The target was the RNA-binding protein Hfq from Acidobacteriota.

Target sequence: MERIEQATQDAFLNAVRRDHISVTVYLVSGIRLIGRIKGFDKYSILLDAGQQEMLIFKHAISTITRPKGESDASHEGPRAPASE

Starting minibinder: SAYELLRISRLIFGMRRNKREAERSLRELRRYARRFGADEAKVEKALRRLRDLVLERADEPTYEEEKFRIAREIFGEFAKGRPLWRVIFEPLSQ

Predicted structure:
Amino acid sequence: MERIEQATQDAFLNAVRRDHISVTVYLVSGIRLIGRIKGFDKYSILLDAGQQEMLIFKHAISTITRPKGESDASHEGPRAPASE
Amino acid sequence: SAYELLRISRLIFGMRRNKREAERSLRELRRYARRFGADEAKVEKALRRLRDLVLERADEPTYEEEKFRIAREIFGEFAKGRPLWRVIFEPLSQ
Repeated sequence: MERIEQATQDAFLNAVRRDHISVTVYLVSGIRLIGRIKGFDKYSILLDAGQQEMLIFKHAISTITRPKGESDASHEGPRAPASE
Repeated sequence: SAYELLRISRLIFGMRRNKREAERSLRELRRYARRFGADEAKVEKALRRLRDLVLERADEPTYEEEKFRIAREIFGEFAKGRPLWRVIFEPLSQ
């Protein structure tokens, strides 16, 4: 179960990183961070928020959302894997 | 660039419970401390705690909490004087 969820997380993170998609990172504290994922590992993600580059540990993340992304235009209805 | 933050994270959290491999990771972390102008004495003290935690205390129920505390100290030293870097540690709340 956890391995399947982790593999889905990795596929999501790879897709948004590869395509330079801007994401919203919701921290468990309730804070929202917006930027592009530059890289990640088992424990953390590297988020480029423009003026700052942030290393965010996954246990601090509630969820990550992307724009609905079949076209160039932003659409509602984000699809993010559960973060844990 | 901040990709070095990911490398440092992997050195700390990916440190193997094997003396030779752990010492290799510690040498890399010491090189980063010098490169970034960190307080090498403070970093070395935290690295010794990390080594002992990984090699001797990995079975303790507080292992993950202690590792994150040590990591926070290390990243704090590396990020001094680097306002473009942020490292976010927040515990899981639910």

All structures and binding effects were computed rather than measured, and may be mistaken.

## Candidate 1

With Glu90Asn, the binder ranked far above the starting design in predicted binding and became the reference. In a binder loop, Glu90 had only grazed target His59 and Ala60. Asn90 packed against both and hydrogen-bonded with His59, suggesting that a shorter, neutral side chain fitted this target helix better. Elsewhere, the binder gained hydrophobic contacts with target Leu27 and Leu46 but lost some hydrogen bonds.

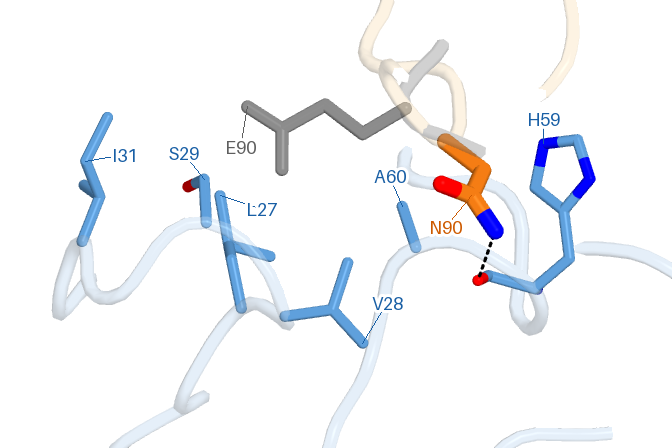
Glu90Asn near target His59 and Ala60, with the old side chain gray, the new one orange and target residues blue. Throughout, dashed lines are the polar contacts of just the one model drawn; the discussion ignores those that don't recur across predictions.

## Candidate 2

The predicted effect of Phe89Met on binding was strongly detrimental. Methionine kept this loop position's contact with target Phe57 and added a backbone hydrogen bond to target His59. However, binder Val87 lost its packing against that phenylalanine, and binder Asn90 lost packing and a hydrogen bond with the histidine, which may have outweighed the gain.

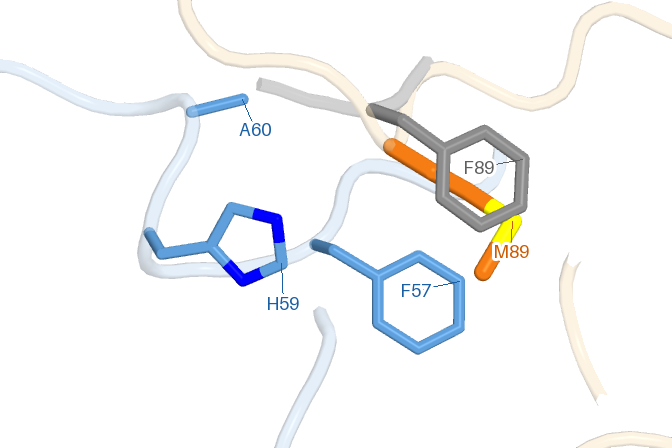
Phe89Met beside target Phe57, His59 and Ala60.

## Candidate 3

Introduced into the reference, Phe68Arg/Val87Phe/Asn90Glu produced a large loss in computed binding. Binder Phe68 had rested against target Phe57 and His59, and binder Val87 against target Leu55 and Phe57, while Asn90Glu reversed the earlier favorable mutation. The complex could not be modelled reliably, leaving the new contacts and each mutation's share unknown.

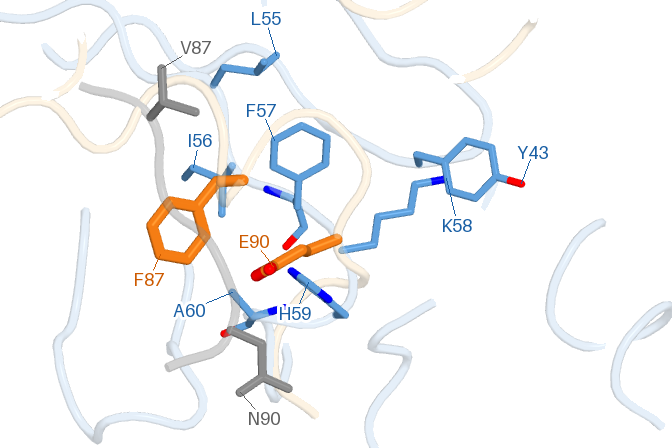
Val87Phe and Asn90Glu laid onto the reference pose, near target Leu55, Phe57 and His59.

## Candidate 4

For Leu6Met, the predicted consequence was weaker binding. In the binder's first helix, Leu6 had contacted target Gly39, Phe40 and Leu55. Methionine reached target Asp41 and Leu46 but left Leu55, so branched leucine may have suited this patch better than a longer, flexible chain.

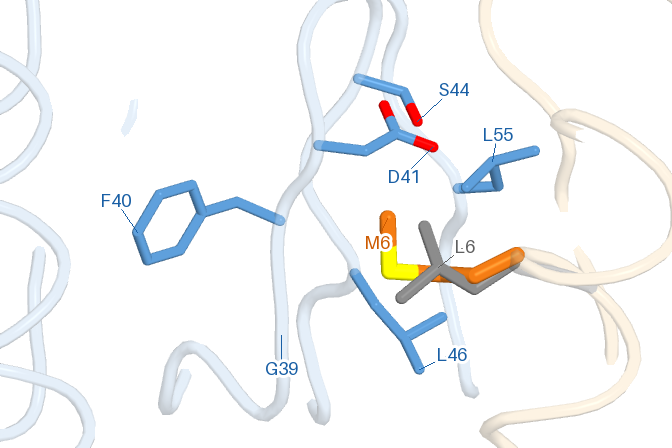
Leu6Met among target Phe40, Asp41, Leu46 and Leu55.

## Candidate 5

In the presence of Tyr3Ser/Arg10Tyr/Glu64Asp, modelled binding appeared greatly diminished, and no dependable pose emerged. Binder Tyr3 had lain against target Lys38 and Leu46, binder Arg10 had formed a salt bridge with target Asp41, and binder Glu64 had hydrogen-bonded to target Tyr43. Shortening two side chains and removing a positive charge plausibly disrupted these interactions.

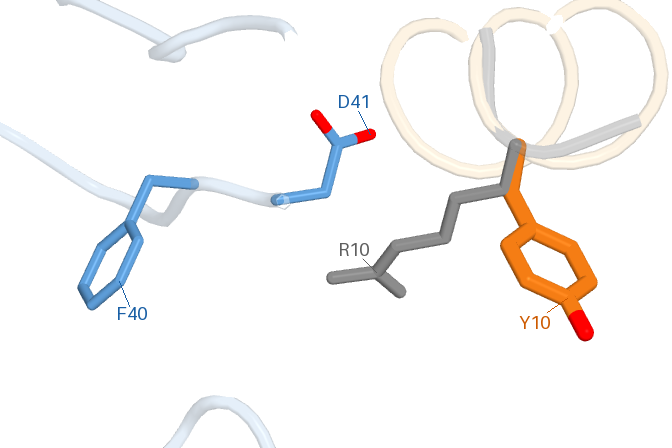
Arg10Tyr beside target Phe40 and Asp41.

## Candidate 6

With Phe89His, the binder fell far below the reference in predicted binding. Histidine still touched target Phe57, but binder Val87 lost contact with target Leu55, while binder Ser9 gained a hydrogen bond to target Ser44. A more polar ring was perhaps a poorer partner for this hydrophobic surface.

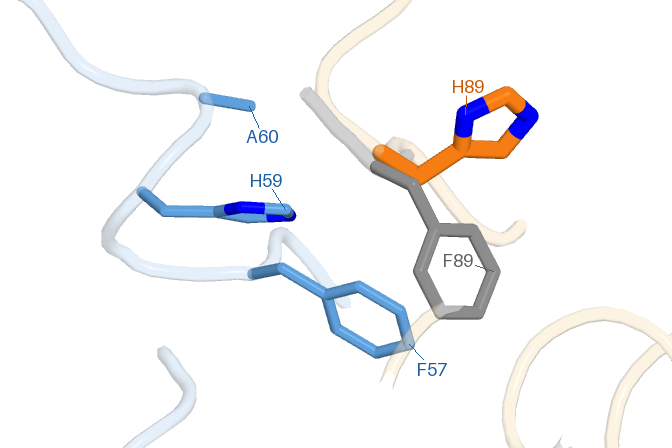
Phe89His beside target Phe57 and His59.

## Candidate 7

The computed effect of Phe13His/Glu64Leu/Phe75Ile on binding was severely detrimental, and the binder's placement was uncertain. Binder Phe13 had packed against target Tyr43 and Phe57, and binder Phe75 against target Leu55 and Phe57. Replacing both probably thinned the hydrophobic cover, and leucine could not reproduce the side-chain hydrogen bond from binder Glu64 to target Tyr43.

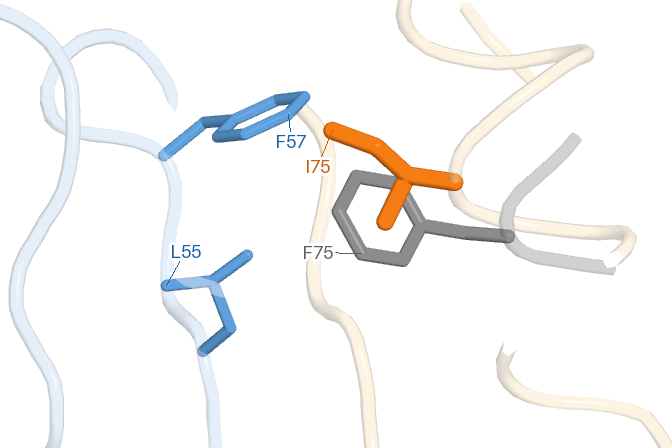
Phe75Ile near target Leu55 and Phe57.

## Candidate 8

Introduced into the reference, Phe13Ile/Phe68Asp/Arg86Met produced a steep drop in predicted binding, with no trustworthy pose. Both binder phenylalanines had contacted target Phe57, and Arg86, in the binder's strand, had hydrogen-bonded to target Gln52. Losing the rings and placing a charge near a hydrophobic patch may both have contributed.

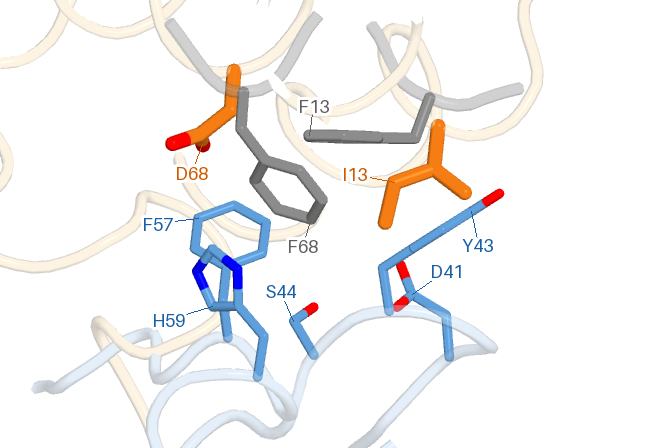
Phe13Ile and Phe68Asp laid onto the reference pose, near target Tyr43, Phe57 and His59.

## Candidate 9

For Arg10Tyr alone, the prediction was much weaker binding. The salt bridge from the binder's first helix to target Asp41 disappeared, and neutral tyrosine scarcely reached that residue. Binder Ile88 also lost contact with target Leu27. The charge pair therefore seemed important, and this mutation could have sufficed to explain candidate 5.

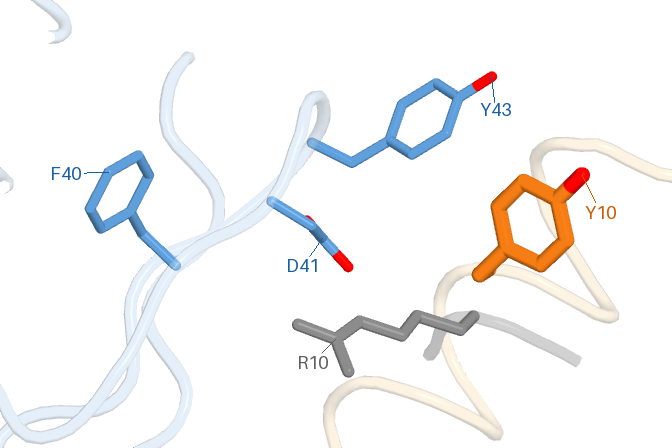
Arg10Tyr near target Phe40, Asp41 and Tyr43.

## Candidate 10

In the presence of Leu6Lys/Arg10Val/Phe68Gln, computed binding appeared sharply reduced. No reliable complex was available to inspect. Judging from the old contacts, lysine put a charge near target Phe40 and Leu55, valine removed the salt bridge to target Asp41, and glutamine withdrew a ring from target Phe57 and His59.

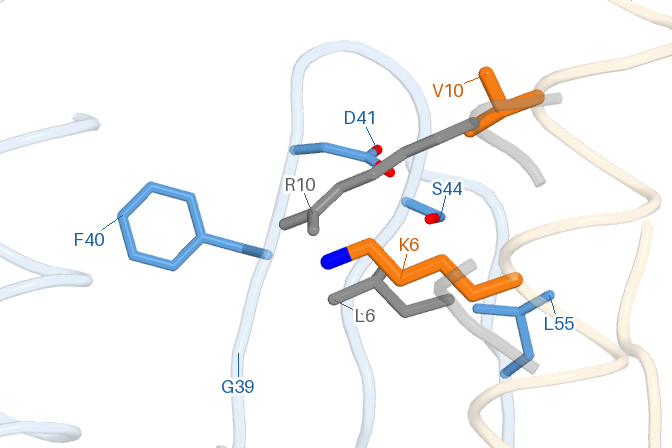
Leu6Lys and Arg10Val near target Phe40, Asp41 and Leu55.

## Candidate 11

With Phe68Met, the design was expected to bind far more weakly than the reference. From the binder's fourth helix, Phe68 had spanned target Phe57 and His59, whereas methionine reached only Phe57. Hydrophobicity alone seemed insufficient here, and the broad aromatic face probably mattered.

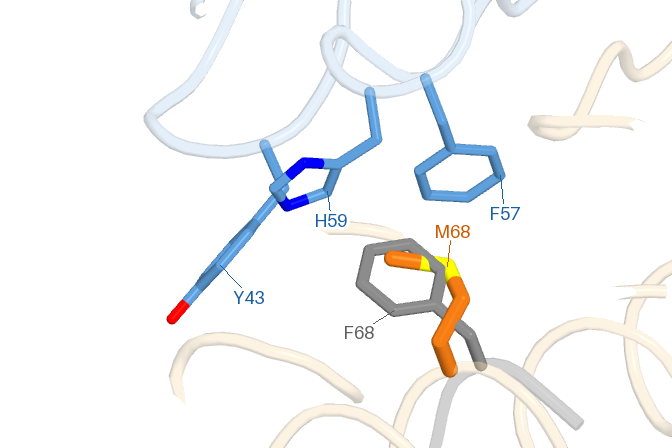
Phe68Met beside target Tyr43, Phe57 and His59.

## Candidate 12

The predicted effect of Arg82Asn/Leu84Arg/Phe89Met on binding was favorable, and this candidate became the reference. All three sat in binder loops. Position 82 made no lasting target contact before or after, and position 84 kept its backbone pairing with target Glu53. Binder Met89 again touched target Phe57 and hydrogen-bonded to target His59. Binder Tyr3 regained a hydrogen bond to the backbone of target Lys38, while binder Asn90 lost contacts with target His59 and Ala60.

Because Phe89Met alone had been strongly unfavorable, its companions presumably offset or altered its effect. The contacts did not clearly show how.

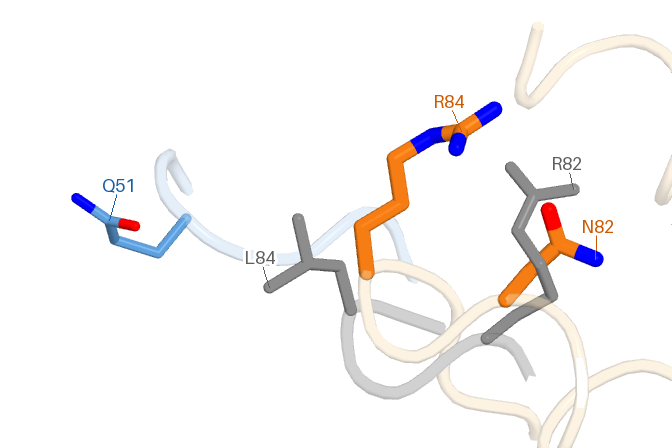
Leu84Arg and Arg82Asn with target Gln51.

## Candidate 13

Introduced into the new reference, Ala79Glu produced a gain in modelled binding and was carried forward. Neither residue at this site in the binder's fourth helix steadily touched the target. Binder Arg84, however, gained a salt bridge with target Glu53, while binder Phe13 lost contact with target Tyr43. The benefit was probably indirect, perhaps through positioning of the arginine's loop.

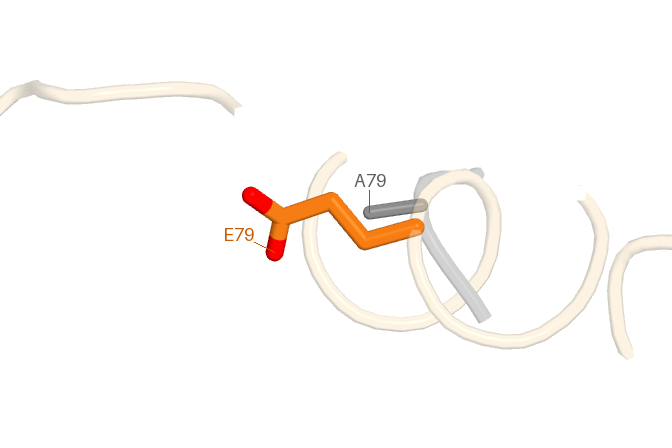
Ala79Glu, with no target residue close enough to be drawn.

## Candidate 14

For Phe68Leu/Arg84Met/Pro91Glu, the computed consequence was poorer binding. Binder Leu68 lost the ring's contact with target His59. Binder Met84 touched target Gln51 and kept its backbone pairing, but gave up the salt bridge to target Glu53 and a hydrogen bond to target Gly50. Binder Glu91 lacked proline's packing against target His59 and Ala60. Any of these losses could have contributed.

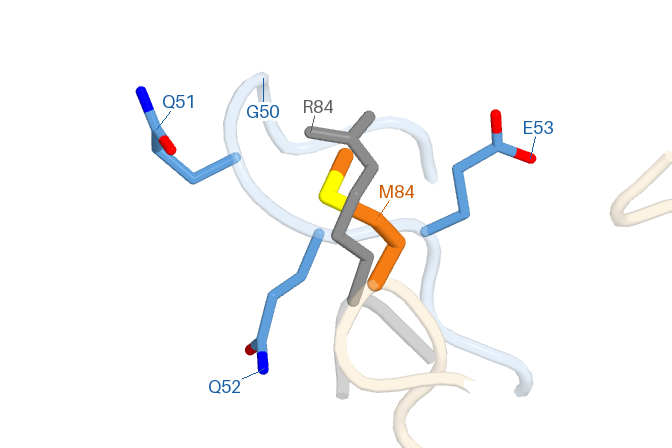
Arg84Met beside target Gly50, Gln51 and Glu53.

## Candidate 15

In the presence of Phe75Met/Ile88Val/Pro91Gly, predicted binding appeared diminished. Binder Met75 left target Phe57 and only brushed Leu55, while binder Gly91 retained little of proline's contact with target Val28 and Ala60. Binder Val88 preserved the strand pairing and the packing against target Leu27 and Ile56, making the other two mutations likelier causes, although neither was isolated.

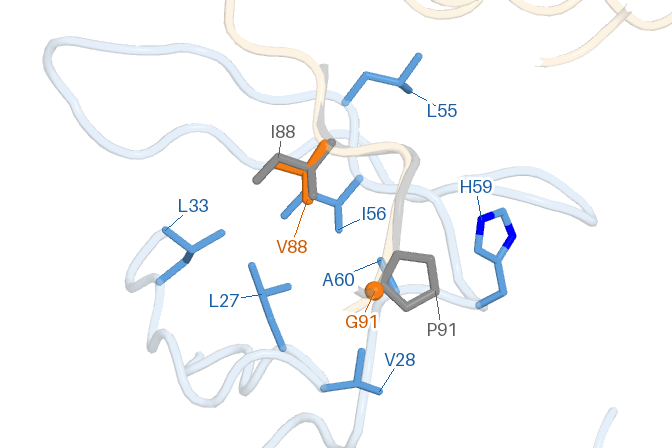
Ile88Val and Pro91Gly near target Leu27, Val28, Ile56 and Ala60.

## Candidate 16

With Pro91Ser, the binder ranked alongside the reference in predicted binding, and the reference was kept. Serine in this binder loop still touched target Val28, but lost proline's backbone hydrogen bond with target Ser29 and its packing against target His59 and Ala60. Those contacts apparently contributed little on balance.

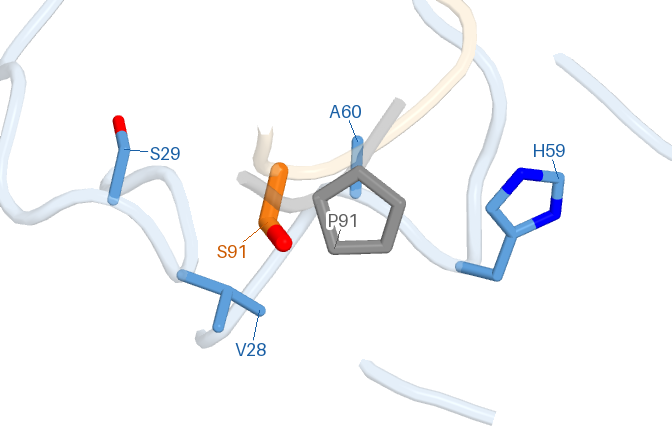
Pro91Ser near target Val28, Ser29, His59 and Ala60.

## Final design

The best design was candidate 13, which carried Ala79Glu/Arg82Asn/Leu84Arg/Phe89Met/Glu90Asn. It ranked far above the start in predicted binding, and its interface was modelled with confidence.

Final sequence: SAYELLRISRLIFGMRRNKREAERSLRELRRYARRFGADEAKVEKALRRLRDLVLERADEPTYEEEKFRIAREIFGEFEKGNPRWRVIMNPLSQ

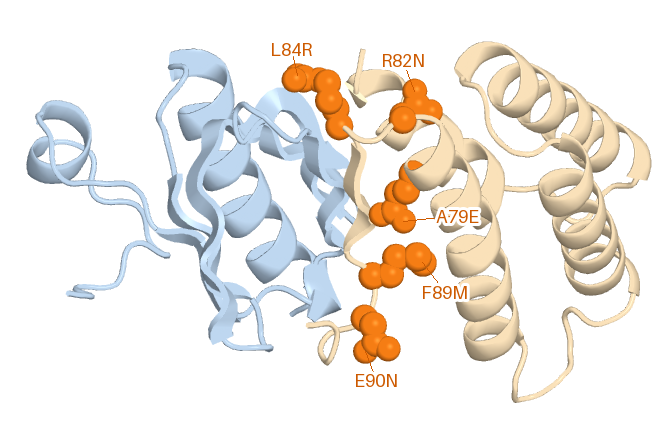
The final complex, with the target pale blue, the binder pale orange and side chains that differ from the start as orange spheres.

The predictions favored a binder whose backbone at positions 84, 86 and 88 paired with the target strand at Glu53, Leu55 and Phe57. Hydrophobic side chains surrounded this pairing: binder Leu5, Leu6, Phe13, Phe75 and Val87 together covered target Leu46, Leu55 and Phe57, while binder Ile88 met target Leu27 and Ile56. Leucine was preferred to methionine at binder position 6, and phenylalanine, reaching target His59, was preferred at 68.

They also favored binder arginines at 10 and 84, opposite target Asp41 and Glu53, along with glutamate at binder position 79 and asparagine over glutamate at 90. Binder position 91 accepted proline or serine, whereas methionine at 89 was acceptable only alongside other loop mutations. The changes to avoid, on these predictions, were removing the binder's charge at 10, replacing its helical phenylalanines, and bringing polar or charged side chains onto the target's hydrophobic patch.